The starting design is a nanobody that sits against a largely helical patch of its target, a C-type cytochrome from Pseudomonadota, using all three CDR loops and part of its framework. Every structure and binding effect described here is computed rather than measured.

Target sequence: MYRAFILALGMTGLAATAQAGEADVAAGEKAYQQVCRNCHGPKAQGMSAYPKLADKEADYLTERLETYRAGERIGPNSPLMIPFAQELSDEDIVNIVGYITTAFK

Starting nanobody, numbered sequentially along the chain: QVQLVESGGGLVQAGGSLRLSCAASGNLFSKYVMGWYRQTPGSQRELVATIEFEDDEEAGNTNYVDSVKGRFTISGDNAKNTVYLQMSSLKPEDTAVYYCNLLTYRRREGRLYMYWGQGTQVTVSS

The two are predicted to dock like this:
């Protein structure tokens, strides 16, 4: 009798995450250095009013950037992020998050 | 290159008023945020107020931390590239060095620039 099934099972779980958009880490580094570094630091270590990003998970960073881009305030310092997050494309966010989560671990 | 020139700090008694000014030299780009931060010895520099500007529009959104709402007002004069912080009903806990900050975004470069002023002391005596 068949067993027909398959396999496709184990593969599809990981493939689904790959379909969320492959990060271009080199482009992410460039965008980070151009837009994020002056506030969050060259190693995403944070300073004063600008939080550390280097220890944050990819989903956290993505959600925060998308929330700020939508103009939503999370805390009293959100107005520092909102105007500049609004300049980021979906691709920029994927690349920046990919850079932060791989370059500083 | 942008420089920020602050003025207006000083000594004032509790309940009094001061007006800080920050003039930005140079061309500001299509989107920028100016603001005031303050710092006491041994503490981190804290946000006080911000004012947003975009394109050729007049001054946009303002924002304040809770401890200064109703007492401080930030405003801008686009013709002079200048922002002001009107401080009223001053309290001893408002004593700090106040710093002007500029975040300016150049869309053609995709780059955010940040500048700080030198700081001006505000001292509120009881």
């Amino acid at each position: 009798m068949y067993r027909a099934f398959i396999l496709a099972l184990g593969m599809t779980g990981l493939a689904a995450t790959a379909q969320a958009g492959e990060a271009d880490v080199a482009a992410g580094e460039k965008a980070y250095q151009q837009v994020c570094r002056n506030c969050h630091g060259p190693k995403a270590q944070g300073m004063s009013a600008y939080p550390k990003l280097a220890d944050k998970e990819a989903d956290y960073l993505t959600e925060r950037l998308e929330t700020y881009r939508a103009g939503e305030r999370i805390g009293p310092n959100s107005p520092l992020m909102i105007p500049f997050a609004q300049e980021l494309s979906d691709e920029d966010i994927v690349n920046i998050v990919g850079y932060i989560t791989t370059a500083f671990k | 290159q942008v420089q920020l020139v602050e003025s207006g700090g000083g000594l004032v008694q509790a309940g009094g008023s001061l007006r800080l000014s920050c003039a930005a030299s140079g061309n500001l780009f299509s989107k920028y945020v100016m603001g005031w931060y303050r710092q006491t010895p041994g503490s981190q520099r804290e946000l006080v107020a911000t004012i947003e500007f975009e394109d050729d529009e007049e001054a946009g959104n303002t924002n304040y931390v809770d401890s200064v709402k109703g007492r401080f007002t930030i405003s801008g004069d686009n013709a002079k590239n200048t922002v002001y912080l009107q401080m009223s009903s001053l309290k001893p806990e408002d004593t700090a060095v106040y710093y002007c900050n500029l975040l300016t975004y150049r869309r053609r470069e995709g780059r955010l620039y940040m500048y700080w002023g030198q700081g001006t002391q505000v001292t509120v005596s009881s």

The target's Pro83 and Phe84 offer a hydrophobic surface, covered by the binder's Lys31, Val33, Glu52, Leu103, Tyr105 and Leu112. Next door, the target's Glu87 forms salt bridges with binder Lys31 and Arg107. CDR3 also runs past target Gln34, Val35 and Asn38, while the framework hydrogen-bonds to target Tyr50 and Arg73.

The first trial, Glu52→Asp + Tyr105→Phe + Gly110→Gln + Arg111→Val, is predicted to bind less tightly than the start. Phe105 and Val111 keep their predecessors' contacts, and Gln110 only brushes the target. The shorter Asp52 draws back from target Pro83, a possible cause, though four simultaneous swaps prevent a firm assignment. The start remains the working design.

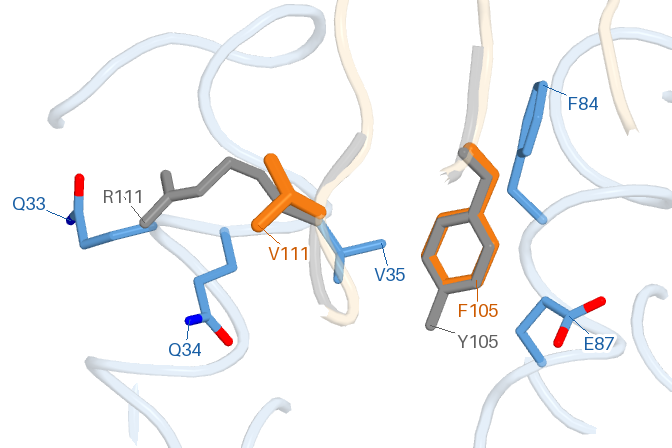
Tyr105→Phe and Arg111→Val near target Gln34, Phe84 and Glu87, with old side chains gray, new ones orange and target residues blue. These views use one predicted model apiece and draw its polar contacts as dashes; the discussion ignores those that don't recur across predictions.

Glu52→Lys + Tyr105→Trp + Gly110→Asp + Tyr113→Ile is a large predicted loss for binding, and the nanobody can no longer be placed reliably. Glu52 normally rests on target Pro83, and Tyr105 on target Phe84 and Glu87. Reversing a charge and enlarging a ring may disturb that patch.

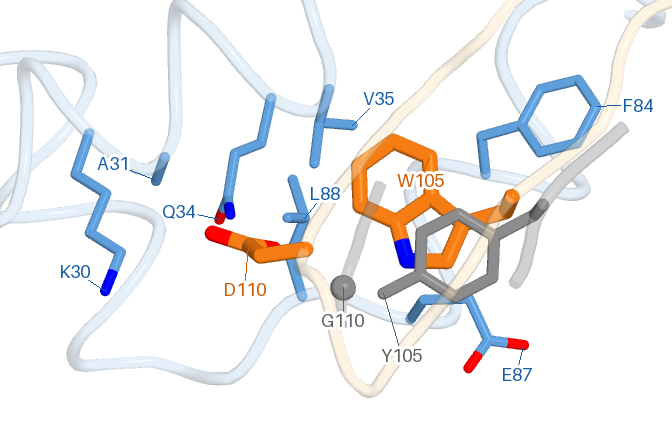
Tyr105→Trp and Gly110→Asp laid onto the earlier pose, near target Gln34, Val35, Phe84 and Glu87.

Next comes Leu103→Phe + Tyr105→Ala: predicted binding worsens sharply. Both original side chains lie against the target's Phe84. With no dependable bound structure, one can only infer that extra bulk crowds the ring at one position while alanine leaves a gap at the other.

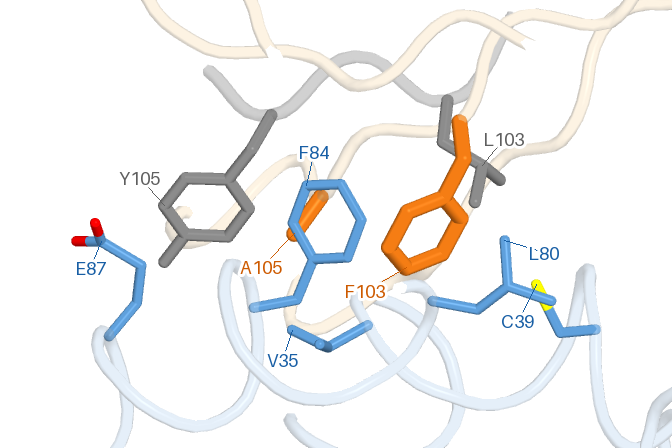
Leu103→Phe and Tyr105→Ala overlaid on the earlier pose, beside target Leu80, Phe84 and Glu87.

If the binder acquires Leu103→Asp + Leu112→Phe, the complex is expected to be far less stable, and its geometry becomes uncertain. Both leucines touch target Phe84, and Leu112 also meets target Val35. Burying a carboxylate there is probably costly, and phenylalanine may not fit the space leucine leaves.

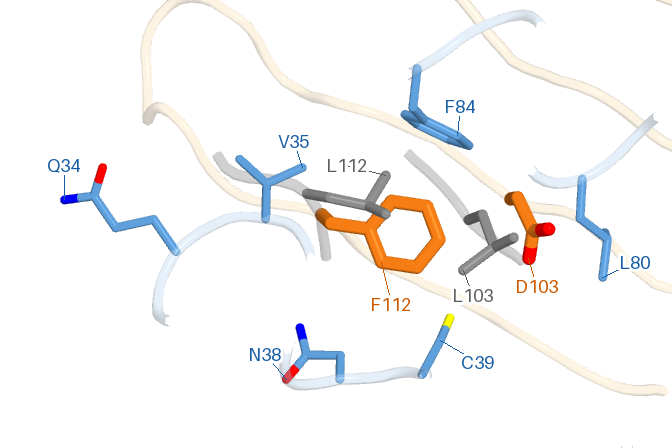
Leu112→Phe and Leu103→Asp among target Val35, Asn38, Cys39 and Phe84.

The Arg107→Tyr + Arg111→Lys variant is modelled as binding far less tightly, with no clear docking arrangement. Lysine keeps the positive charge beside target Gln34, but neutral tyrosine cannot replace Arg107's salt bridge to target Glu87, making that swap the likelier culprit.

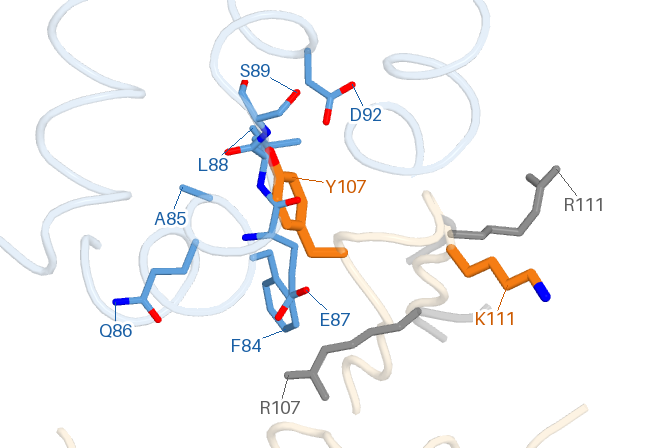
Arg107→Tyr and Arg111→Lys placed on the earlier pose, with target Phe84, Glu87 and Asp92.

Thr50→Asn + Leu103→Ala + Gly110→Leu + Arg111→Tyr is a heavy loss for computed binding, leaving the new contacts unresolved. Binder Thr50 and Gly110 only graze the target in the working design, and Arg111 leans on target Gln34. Trimming Leu103 plausibly matters most, since alanine offers much less cover for target Phe84.

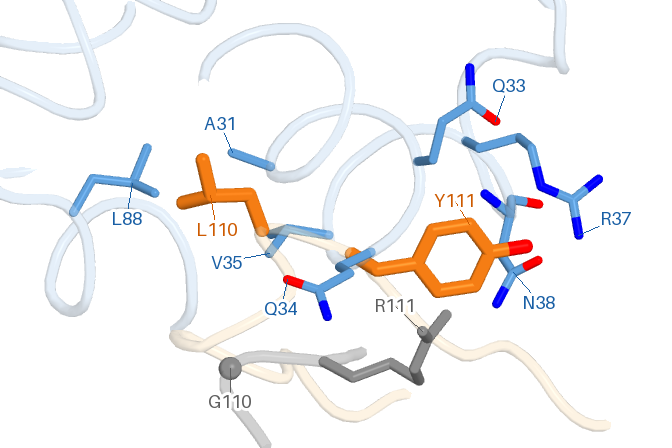
Arg111→Tyr and Gly110→Leu superimposed on the earlier pose, near target Gln34, Val35 and Asn38.

With Tyr113→Asp + Met114→Asn, predicted binding improves. Where methionine simply rests against target Asn38, Asn114 hydrogen-bonds to that residue's backbone and also touches target Cys39. A short amide seems well suited to this exposed main chain, while Asp113, like the tyrosine before it, makes little contact. Elsewhere, target Tyr50 trades a hydrogen bond from binder Tyr37 for packing with binder Trp116. Both swaps enter the working design.

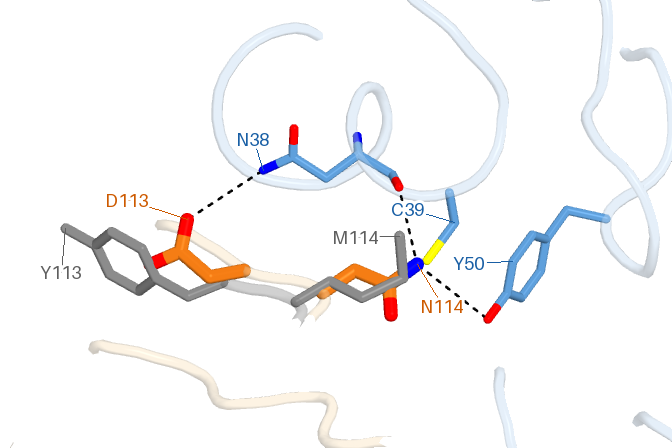
Met114→Asn and Tyr113→Asp beside target Asn38, Cys39 and Tyr50.

Should this design take on Arg107→Leu + Asp113→Lys, the modelled complex becomes much less stable and has no trustworthy orientation. Asp113 only skims target Asn38, whereas Arg107 pairs with target Glu87. A second setback on removing that arginine suggests its charge matters.

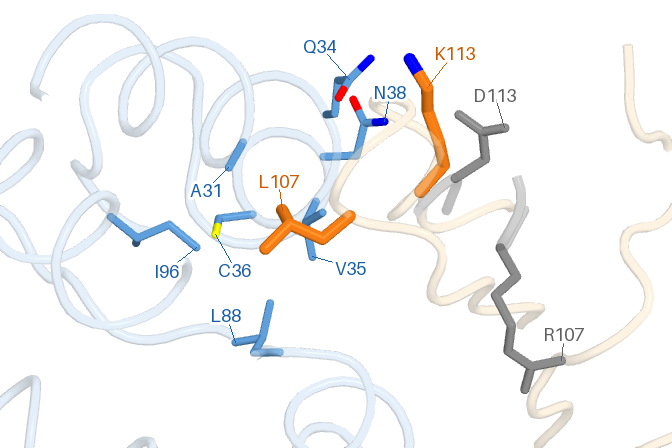
Arg107→Leu and Asp113→Lys laid onto the earlier pose, with target Gln34, Val35, Asn38 and Leu88.

The Leu103→Lys + Tyr105→Leu variant is predicted to hold the target far more weakly than the working design does. Its placement is uncertain, but lysine would bring a charge to the greasy spot on target Leu80 and Phe84, and Leu105 would lack the flat ring that lies against target Phe84 and Glu87.

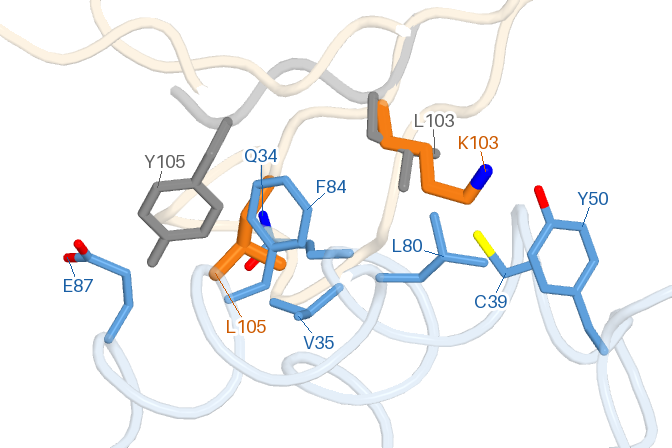
Tyr105→Leu and Leu103→Lys overlaid on the earlier pose, near target Leu80, Phe84 and Glu87.

Gly110→Arg + Arg111→Thr is a predicted gain for binding. Glycine hardly engages the target, but the long Arg110 reaches target Asp92 and forms a new salt bridge. That probably outweighs the contact with target Gln34 that the smaller Thr111 mostly gives up. Both swaps are carried forward.

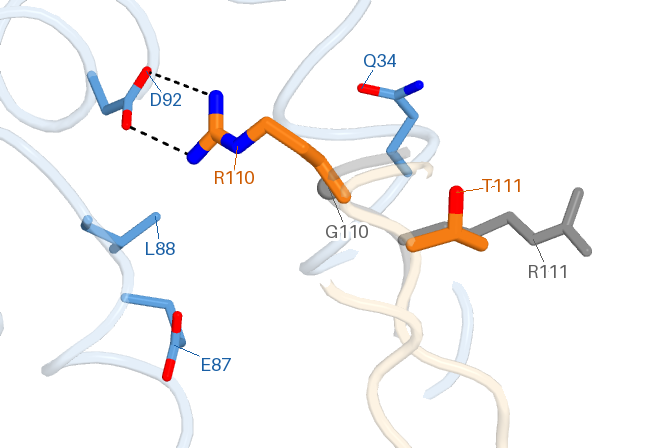
Gly110→Arg and Arg111→Thr with target Gln34, Glu87, Leu88 and Asp92.

For Lys31→Phe + Asn101→Leu + Leu103→Ala + Thr111→Ile, computed binding worsens greatly, and no convincing complex emerges. Phenylalanine cannot reproduce Lys31's salt bridge to target Glu87 or its hydrogen bond to the backbone of target Pro83. Ala103 would also retreat from target Cys39 and Phe84, so either swap could be responsible.

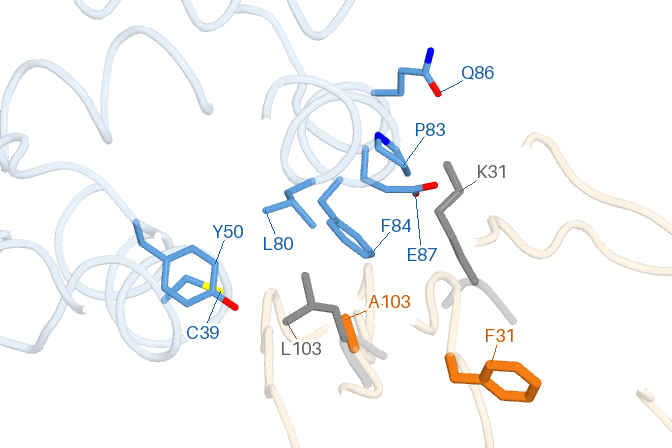
Lys31→Phe and Leu103→Ala placed on the earlier pose, near target Cys39, Pro83, Phe84 and Glu87.

Given Glu52→Pro + Leu103→Ile + Tyr105→Phe + Asp113→Glu, the complex is expected to be far less stable. Pro52 lets go of target Pro83, Ile103 keeps target Phe84 but loses target Cys39, and Glu113 finds no lasting partner. Binder Lys31 also slips off target Phe84. Phe105 adds a contact with target Val35, apparently too little to offset the thinner packing.

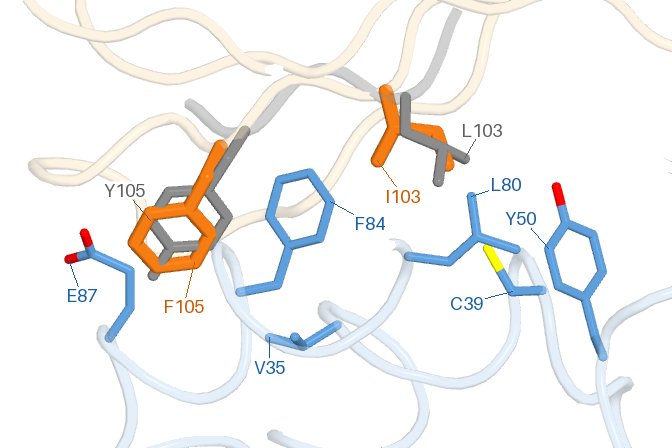
Tyr105→Phe and Leu103→Ile among target Val35, Cys39, Phe84 and Glu87.

The Thr50→Met + Leu103→Tyr + Leu112→Gln + Asp113→Tyr variant binds far less tightly in the prediction and settles into no definite position. Tyrosine may be too large for Leu103's place against target Cys39 and Phe84. Glutamine could in principle keep Leu112's backbone hydrogen bonds, but would present a polar group to target Val35 and Phe84.

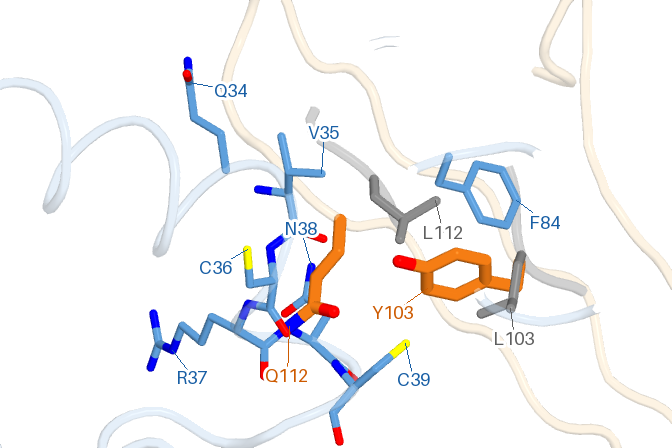
Leu112→Gln and Leu103→Tyr superimposed on the earlier pose, beside target Val35, Asn38, Cys39 and Phe84.

Phe53→Tyr + Tyr105→Phe is predicted to be roughly binding-neutral. Binder position 53 makes no consistent target contact either way, and Phe105 meets target Phe84 and Glu87 as tyrosine does, so the hydroxyl looks dispensable. The working design stays unchanged.

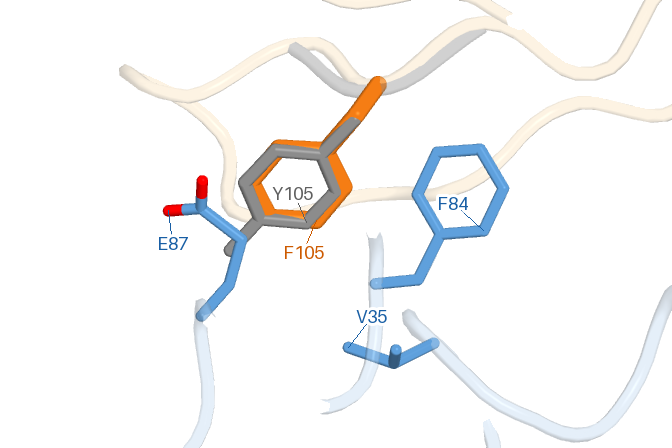
Tyr105→Phe beside target Val35, Phe84 and Glu87.

Turning to Asp113→Tyr + Asn114→Ser, modelled binding drops steeply. Binder position 113 stays at the fringe, but Ser114 loses both the hydrogen bond to the backbone of target Asn38 and the contact with target Cys39. Serine is probably too short. The hydrogen bond between binder Tyr37 and target Tyr50 returns without rescuing the variant.

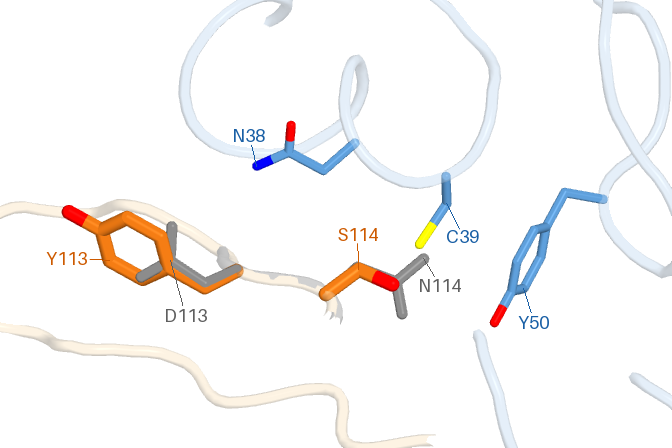
Asn114→Ser and Asp113→Tyr near target Asn38, Cys39 and Tyr50.

Assuming the binder acquires Phe29→Gly + Ser30→Asp + Met34→Val + Tyr105→Phe, the complex is predicted to be more stable. None of the three CDR1 positions holds onto the target, and Phe105 keeps the same partners, so direct contacts do not explain the gain. The binder may seat itself differently: Leu103 reaches target Leu80, Thr111 settles against target Gln34 and Asp113 hydrogen-bonds to target Asn38, although Lys31 leaves target Phe84. All four swaps join the working design.

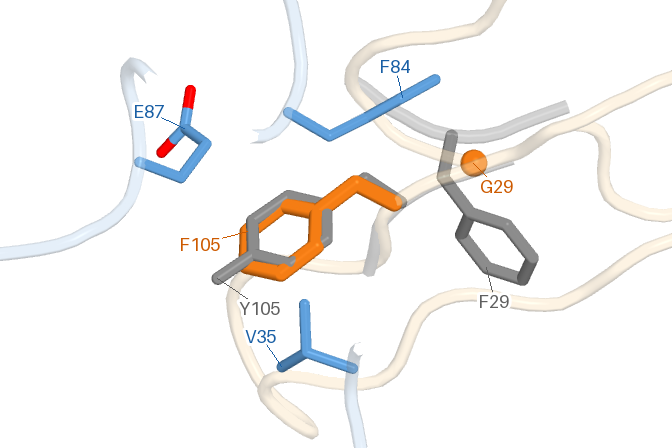
Tyr105→Phe and Phe29→Gly, shown with target Val35, Phe84 and Glu87.

The Val33→Phe + Glu54→Lys + Phe105→Leu + Asn114→Pro variant is expected to bind much less tightly, and its bound arrangement is unclear. Lys54 might relieve the repulsion between binder Glu54 and target Glu87. However, Phe33 may crowd target Pro83 and Phe84, Leu105 gives up the ring, and proline cannot donate Asn114's hydrogen bond to target Asn38.

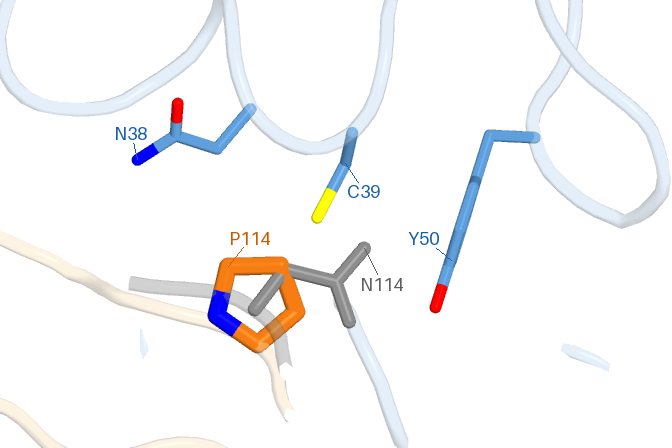
Asn114→Pro beside target Asn38, Cys39 and Tyr50.

Val33→Tyr + Asn101→Tyr is a large loss for predicted binding, with no reliable fit to inspect. The compact Val33 nestles against target Pro83 and Phe84, while Asn101 just brushes target Tyr50. Two large rings may simply prop the surfaces apart.

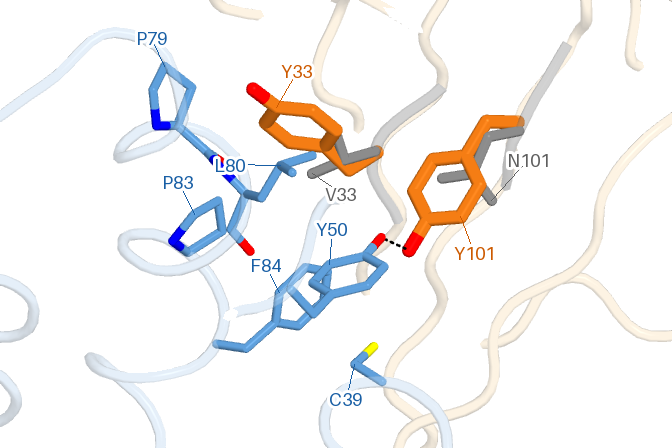
Val33→Tyr and Asn101→Tyr near target Tyr50, Pro83 and Phe84.

The best design overall carries Phe29→Gly + Ser30→Asp + Met34→Val + Tyr105→Phe + Gly110→Arg + Arg111→Thr + Tyr113→Asp + Met114→Asn. It is predicted to bind far better than the start, with a confidently modelled interface.

Final sequence: QVQLVESGGGLVQAGGSLRLSCAASGNLGDKYVVGWYRQTPGSQRELVATIEFEDDEEAGNTNYVDSVKGRFTISGDNAKNTVYLQMSSLKPEDTAVYYCNLLTFRRRERTLDNYWGQGTQVTVSS

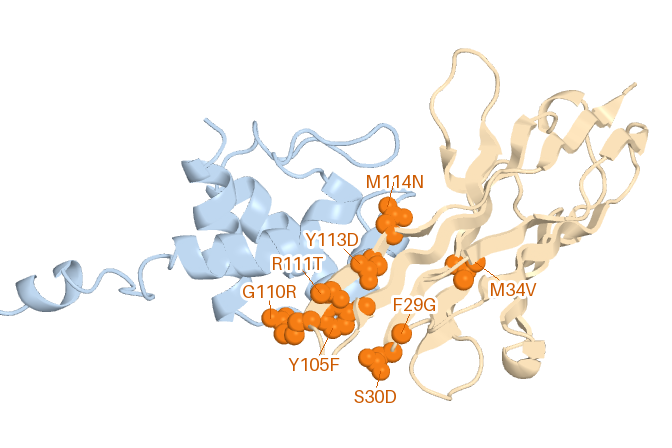
The whole final complex, with the target pale blue, the binder pale orange and side chains that differ from the start as orange spheres.

For this target, the predictions favor a snug hydrophobic cover over its Pro83 and Phe84: on the binder, a small Val33, leucines at 103 and 112, and phenylalanine or tyrosine at 105, with Glu52 retained alongside. Around that core they favor long, positive side chains, with Lys31 and Arg107 facing target Glu87 and Arg110 reaching target Asp92. At target Asn38 they favor hydrogen bonding, supplied by Asn114, Asp113 and the backbone of Leu112.

Because the swaps come in groups, each residue's share remains an inference. Still, the predictions argue against charging, shrinking or enlarging the binder's core leucines, putting a large ring at 33, removing the positive partners of target Glu87, or giving up the amide at binder position 114.